Student: The target is a plasmid stabilization protein from Actinomycetota.

Target sequence: MPERITSYHVEFTSKARKQLKKFDRFDARIIVTWIQKNLEGCEDPRALGKGLTSNRSGEWRYRVGSYRILAYIHDQKVTIEVFAIGHRKDIYDA

Starting nanobody, numbered sequentially along the chain: AVQLQASGGGFVQPGGSLRLSCAASGETSGILAMGWFRQAPGKEREFVSYITIFGGSAYYEDSVKGRFTISRDNSKNTVYLQMNSLRAEDTATYYCAADDITGDPDREFDYWGQGTQVTVSS

Predicted complex (target, then binder):
């Protein structure tokens, strides 16, 4: 018998929404389509990507080509909160 | 580009109900949110409600909370505004709007449909 099945929903912060609108439209569409296919409605938001470590602990990262998606996974709200999207060179600069 | 088609307006008595629909077509895969605004004659256009396409989170103007419900169909290309307990002050032209990835980064809604008239009169 299956255990309780939960489906996660994606939300974008204002910052992530603005970032999407600044990308080339074809790249932005690829990113959003990937999110729709792989994250929206998913049962395990940690099946893809990696948890970040050190001073970014608690953040989750996904890859779409040369772009990276950063999110918080809120298990109690069953929500993947995308807070940043950027090219791999830009998003990891710290 | 995104095209929006609003429908469902009409005449109704105070206390009555109407359901508005907004269908999106064209390049719809980049839509992040859809919503409703309204404008009465001689007034500025005001926010009514929006729903996020991915998360399905709904947001409402205070004056319509508890009376209006925004929802989306399974395709996520159509949103509905169920308007209950309608009042004379809800009389306005209602506009559907979309927040799409091709919009201005500093604006929330750049794509707009034709208005549909809602008239609440005794």
């Amino acid at each position: 018998m299956p255990e309780r099945i939960t489906s996660y929903h994606v939300e974008f912060t204002s910052k992530a929404r603005k970032q999407l609108k600044k990308f080339d439209r074809f790249d932005a569409r690829i990113i959003v389509t990937w999110i729709q296919k792989n994250l929206e409605g998913c049962e395990d938001p940690r099946a893809l990507g990696k948890g970040l470590t050190s001073n970014r602990s608690g953040e989750w990262r996904y890859r779409v080509g040369s772009y990276r998606i950063l999110a918080y996974i809120h298990d109690q709200k069953v929500t993947i909160e995308v807070f940043a999207i950027g090219h791999r060179k830009d998003i990891y600069d710290a | 580009a995104v095209q929006l088609q609003a429908s469902g307006g009409g005449f109704v008595q105070p206390g009555g109900s109407l359901r508005l629909s907004c269908a999106a077509s064209g390049e719809t895969s980049g839509i992040l949110a859809m919503g409703w605004f309204r404008q009465a004659p001689g007034k500025e256009r005001e926010f009514v409600s929006y729903i996020t396409i991915f998360g399905g989170s709904a947001y409402y103007e205070d004056s319509v909370k508890g009376r209006f419900t925004i929802s989306r169909d399974n395709s996520k290309n159509t949103v509905y505004l169920q308007m209950n307990s309608l009042r004379a002050e809800d009389t306005a032209t209602y506009y559907c709007a979309a927040d799409d990835i091709t919009g201005d980064p500093d604006r929330e809604f750049d794509y707009w449909g034709q208005g549909t008239q809602v008239t609440v009169s005794s």

Tutor: Every structure and binding outcome here is a computed prediction rather than a measurement.

Student: What happens with T52E+D99E+I101V in the binder?

Tutor: Originally, T52 hydrogen-bonds to target E11, D99 forms a salt bridge with target K21, and I101 rests against target L20, A28 and R29. Computed binding goes down sharply, and no reliable pose emerges. Repulsion between E52 and target E11 may contribute.

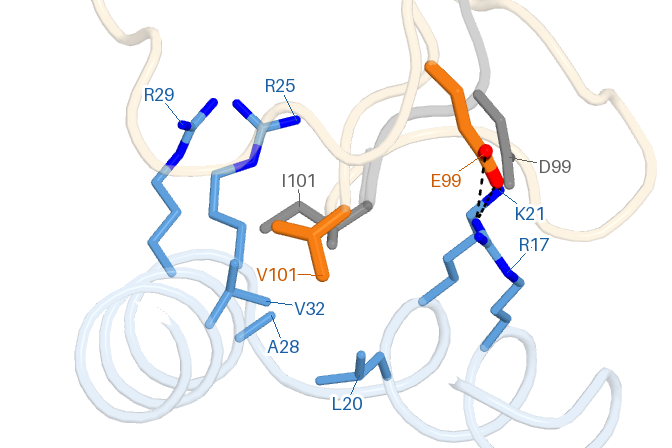
Binder I101V and D99E near target L20, K21, A28 and R29, with old side chains gray, new ones orange and target residues blue. In every panel, a dashed line is a polar contact in that particular model; the text goes by what most predictions agree on, which may be fewer bonds.

Student: And G55N+S57Y, in CDR2?

Tutor: G55 shares a backbone-to-backbone hydrogen bond with target V10, and S57 hydrogen-bonds to target E11. The variant is a much poorer predicted binder, with no dependable placement. Larger side chains may crowd this target strand.

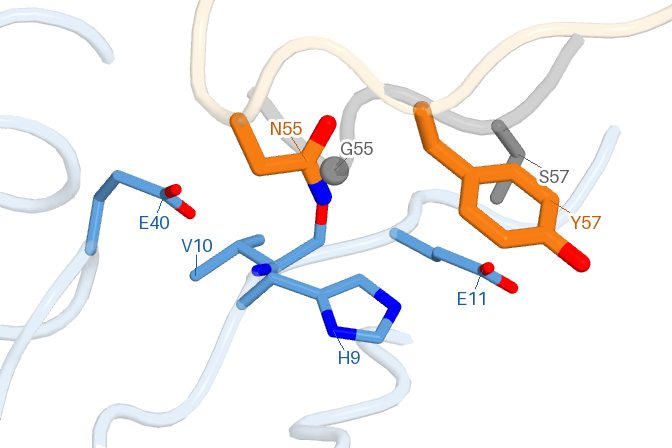
Binder G55N and S57Y beside target H9, V10, E11 and E40.

Student: What about D100Q+G103E+R107E, in CDR3?

Tutor: D100 and G103 graze target K21, while R107 makes a backbone hydrogen bond to it. The set is expected to hurt badly. The pose is uncertain, but losing a glycine and changing several charges could reshape the loop.

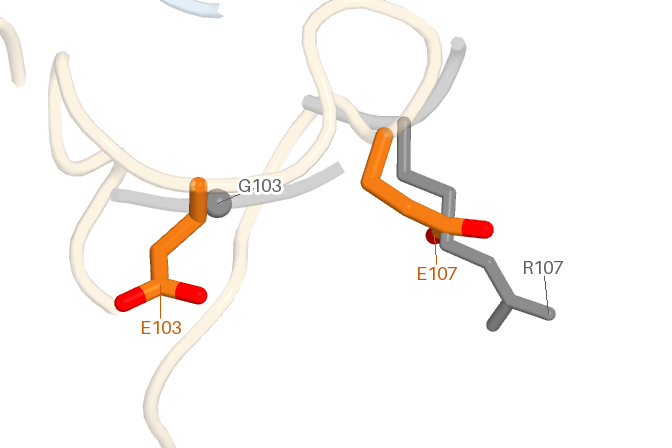
Binder R107E and G103E, overlaid on the incumbent's pose.

Student: How does T52N+G55L+D99E fare?

Tutor: T52 and G55 hydrogen-bond to target E11 and V10, respectively, and D99 pairs with target K21. These replacements are predicted to be very damaging, leaving no credible complex. Leucine may not fit where glycine approaches the strand.

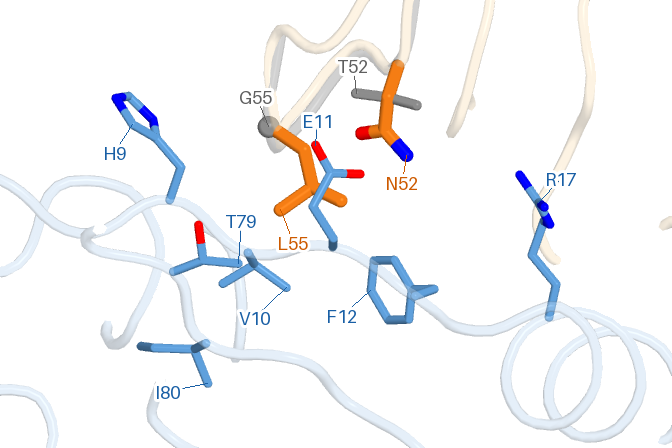
Binder G55L and T52N, overlaid on the incumbent's pose near target V10, E11 and F12.

Student: What does G30Y+F54L do?

Tutor: G30, in CDR1, brushes target R29. F54, in CDR2, nestles between strand and helix, among target V10, F12, V32, I35, Q36 and E40. Computed binding falls steeply, without a settled pose. Leucine may underfill that largely hydrophobic patch, or tyrosine may disturb CDR1.

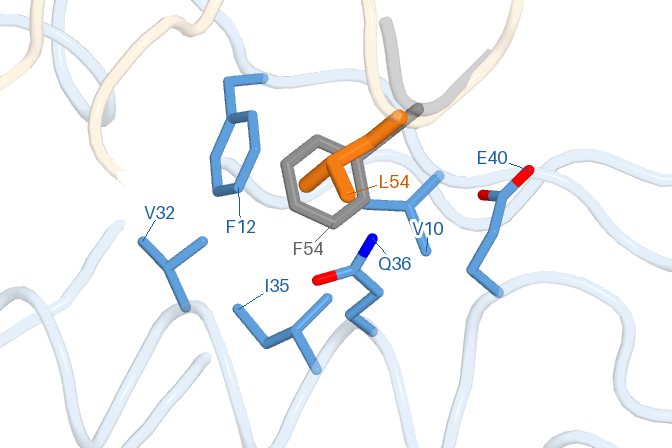
Binder F54L among target V10, F12, V32 and I35.

Student: And F54L+S57V+I101L?

Tutor: F54 occupies that patch, S57 bonds to target E11, and I101 meets target L20, A28 and R29. This is a far poorer predicted binder. L101 keeps those neighbors, but L54 loses target V10, V32 and I35, and the hydrogen bonds to target E11 disappear. Thinner packing and lost polar contacts probably both matter.

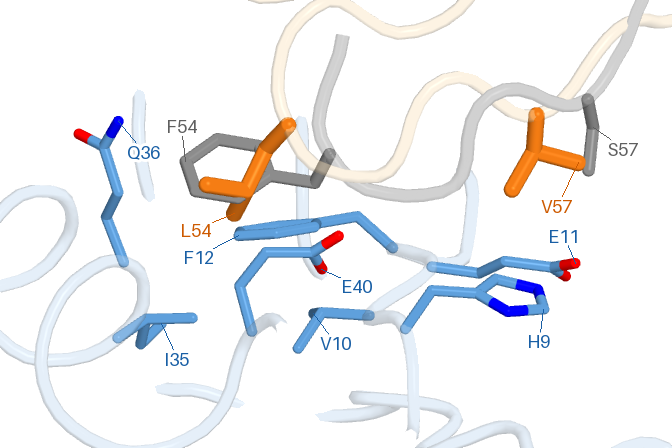
Binder F54L and S57V near target E11, F12, Q36 and E40.

Student: What comes of F54D+I101D+P105E?

Tutor: F54 and I101 cover largely nonpolar surfaces, and P105 lies against target K21 and K22. The combination is expected to hurt greatly, and its placement is unresolved. Burying carboxylates against hydrophobic residues is probably costly, even on a target rich in positive charge.

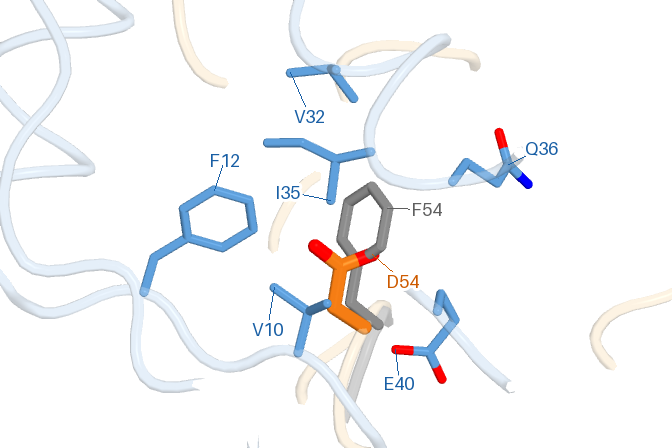
Binder F54D, overlaid on the incumbent's pose among target V10, F12, V32 and I35.

Student: How about E27D+S57V+D100Y?

Tutor: E27, in CDR1, forms a salt bridge with target R29, S57 bonds to target E11, and D100 skims target K21. Computed binding drops heavily, with no trustworthy pose. Aspartate preserves the charge at 27, so the lost hydroxyl at 57 or the bulk at 100 may matter more.

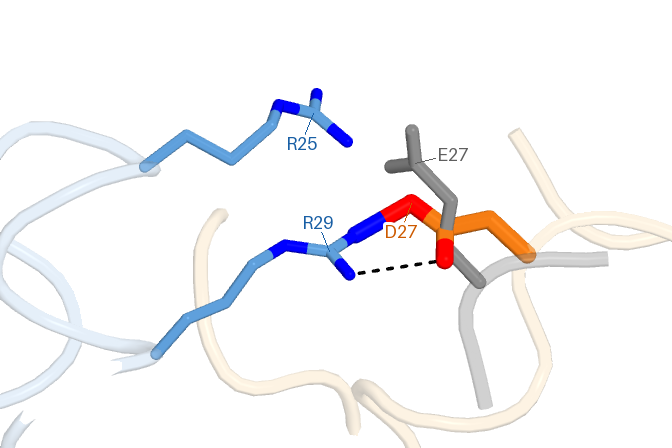
Binder E27D beside target R25 and R29.

Student: What happens with E27F+T52R+I101V?

Tutor: E27 pairs with target R29, T52 bonds to target E11, and I101 touches target L20, A28 and R29. The variant is a better predicted binder and becomes the incumbent. F27 lies against target R29, R52 only grazes target E11, and V101 retains target L20 and A28. Binder G55 trades its backbone hydrogen bond with target V10 for one with E40. With several contacts lost, the gain has no obvious explanation, and no single replacement can take credit.

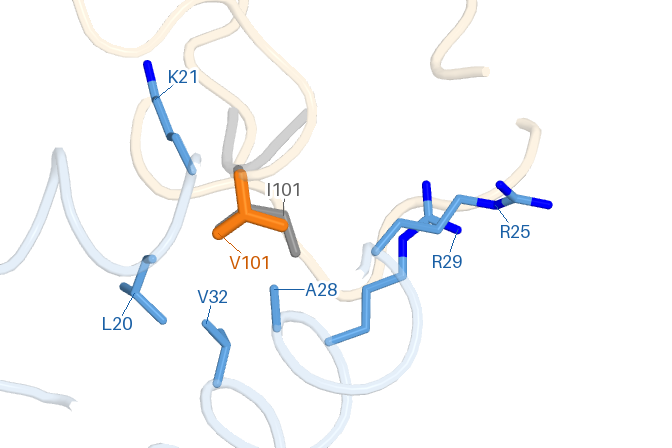
Binder I101V near target L20, A28 and R29.

Student: From there, what does G55S+A58P+D106G do?

Tutor: G55 bonds to target E40, A58 has no consistent contact, and D106 forms a salt bridge with target K18. Computed binding goes down. S55 now hydrogen-bonds to target E11, but the salt bridge vanishes and binder F54 loses target I35. Those losses plausibly outweigh the new contacts.

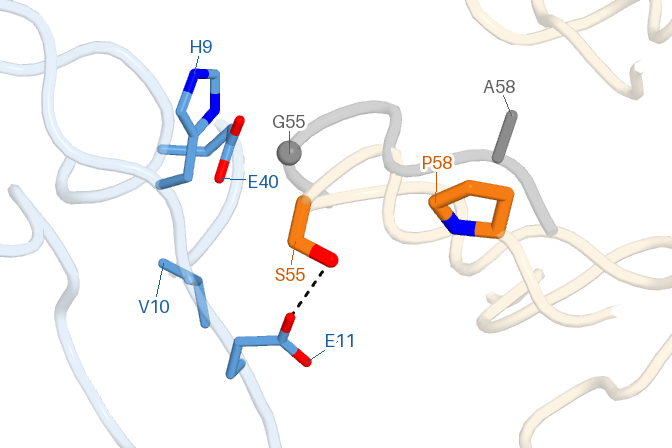
Binder G55S and A58P near target V10, E11 and E40.

Student: And D100Y+D106S+E108M?

Tutor: D106 pairs with target K18. D100 lightly touches target K21 and R29, and E108 target R17 and K21. The change is predicted to be severely damaging, and no clear pose results. Removing three acids probably weakens CDR3's attraction to this basic surface.

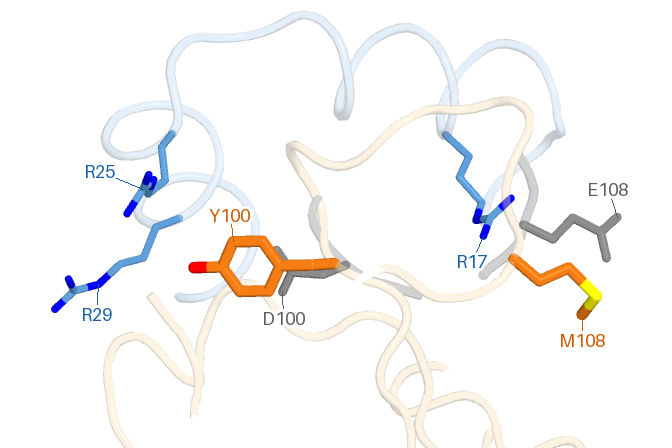
Binder D100Y and E108M near target R17, R25 and R29.

Student: What about G55S+D99E+P105V?

Tutor: G55 bonds to target E40, D99 bridges target R17 and K21, and P105 sits against target K18, K21 and K22. This is a much poorer predicted binder, of uncertain orientation. Proline's rigidity and aspartate's shorter reach may suit this helix.

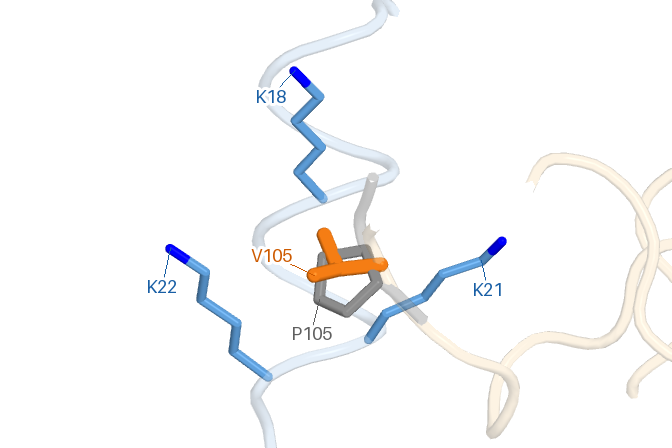
Binder P105V beside target K18, K21 and K22.

Student: How does L32Y+F54T+E108Q compare?

Tutor: L32 skims target F12, R17 and V32, F54 fills the hydrophobic patch, and E108 brushes target R17 and K21. Computed binding plunges, leaving no reliable arrangement. Threonine is probably too small and polar to stand in for the ring.

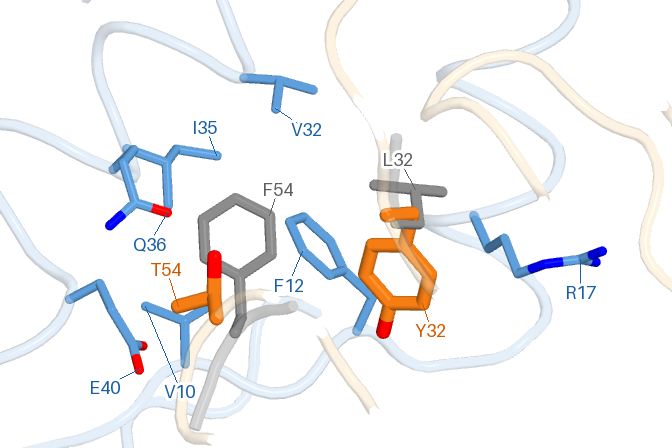
Binder F54T and L32Y, overlaid on the incumbent's pose near target F12, R17, V32 and I35.

Student: And F54Y+E108R?

Tutor: F54 reaches target I35 within its patch, while E108 lies at the edge of target R17 and K21. The pair is expected to hurt substantially. Y54 keeps most neighbors but loses target I35, and R108 puts positive charge close to target R17. The added hydroxyl, the repulsion or both could be responsible.

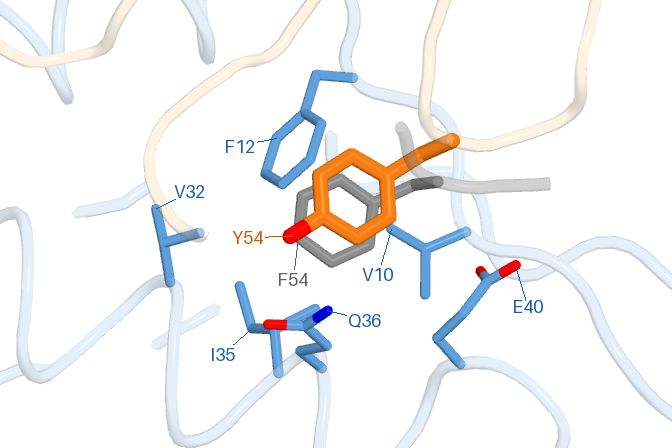
Binder F54Y among target V10, F12, V32, I35 and Q36.

Student: What does F27W+V101M+T102Q give?

Tutor: F27 leans on target R29, V101 meets target L20 and A28, and T102 grazes target R25 and R29. The result is a far poorer predicted binder, with no convincing pose. All three side chains grow, so crowding against the helices is plausible.

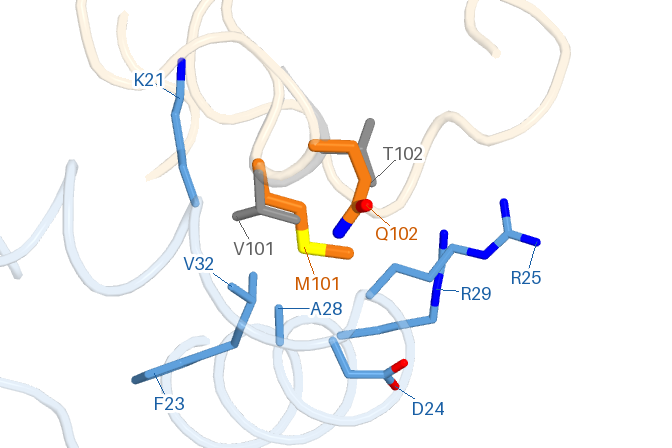
Binder V101M and T102Q near target R25, A28 and R29.

Student: What about L32D+D104Q?

Tutor: L32 lightly contacts target F12, R17 and V32, and D104 makes a backbone hydrogen bond to target K21. Together the replacements are predicted to be highly damaging. The geometry is unresolved, though a charge beside target F12 and V32 could be unfavorable.

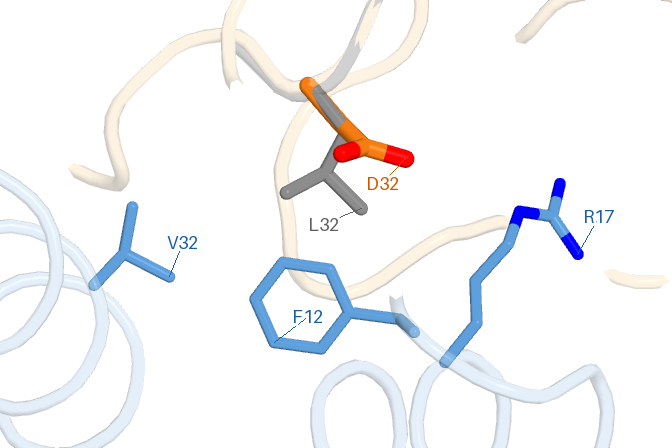
Binder L32D, overlaid on the incumbent's pose near target F12, R17 and V32.

Student: How does F27D+E108N fare?

Tutor: F27 rests against target R29, and E108 has only glancing contact with target R17 and K21. Computed binding goes up, making this the incumbent. D27 stays against target R29 and adds a salt bridge, while N108 remains peripheral. That charge pairing is a plausible reason, but neither replacement is isolated, and D27 also appears in the much poorer E27D+S57V+D100Y.

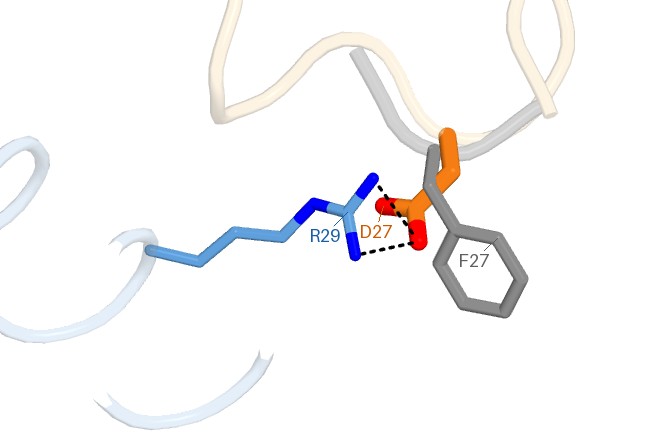
Binder F27D beside target R29.

Student: And D99Y+N108W?

Tutor: D99 forms salt bridges with target R17 and K21, which N108 only brushes. This is expected to hurt severely, and no dependable pose remains. Two bulky aromatics probably fit poorly where an acid pairs with positive charges.

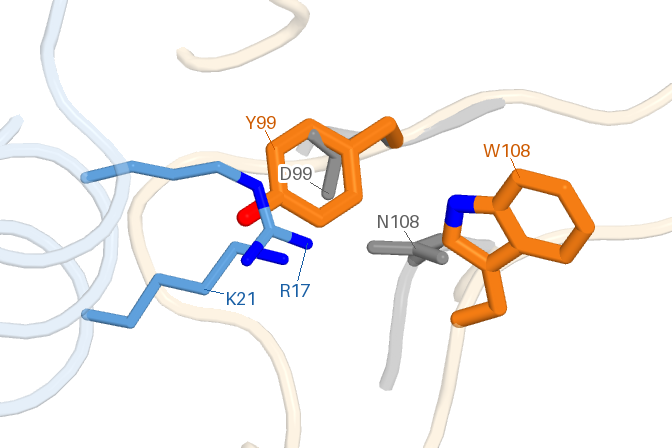
Binder D99Y and N108W, overlaid on the incumbent's pose near target R17 and K21.

Student: Which design comes out best overall?

Tutor: The one carrying E27D+T52R+I101V+E108N. It is a better predicted binder than the start, with moderate confidence in its modelled interface.

Its sequence: AVQLQASGGGFVQPGGSLRLSCAASGDTSGILAMGWFRQAPGKEREFVSYIRIFGGSAYYEDSVKGRFTISRDNSKNTVYLQMNSLRAEDTATYYCAADDVTGDPDRNFDYWGQGTQVTVSS

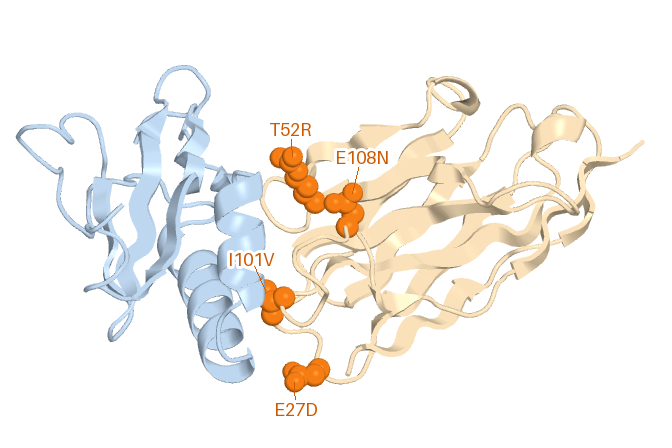
The final complex, with the target pale blue, the binder pale orange and side chains that differ from the start as orange spheres.

Student: What does this target want from a binder?

Tutor: The predictions favor hydrophobic anchors flanked by acids. On the binder, phenylalanine at 54 fills the patch around target V10, F12, V32 and I35, with glycine at 55 bonding to target E40. A compact valine at 101 covers target L20 and A28. Aspartates at 27, 99 and 106 meet the target's basic helices: D27 pairs with R29, D99 with R17 and K21, and D106 with K18. Binder T102 and P105 fit against those helices, while P105 and R107 add backbone hydrogen bonds.

The predictions disfavor variants that replace F54 or G55, lengthen D99, strip several acids from CDR3, put charge against hydrophobic surfaces, or place a positive side chain at 108 near target R17. Since every variant combines replacements, each single-position preference remains an inference.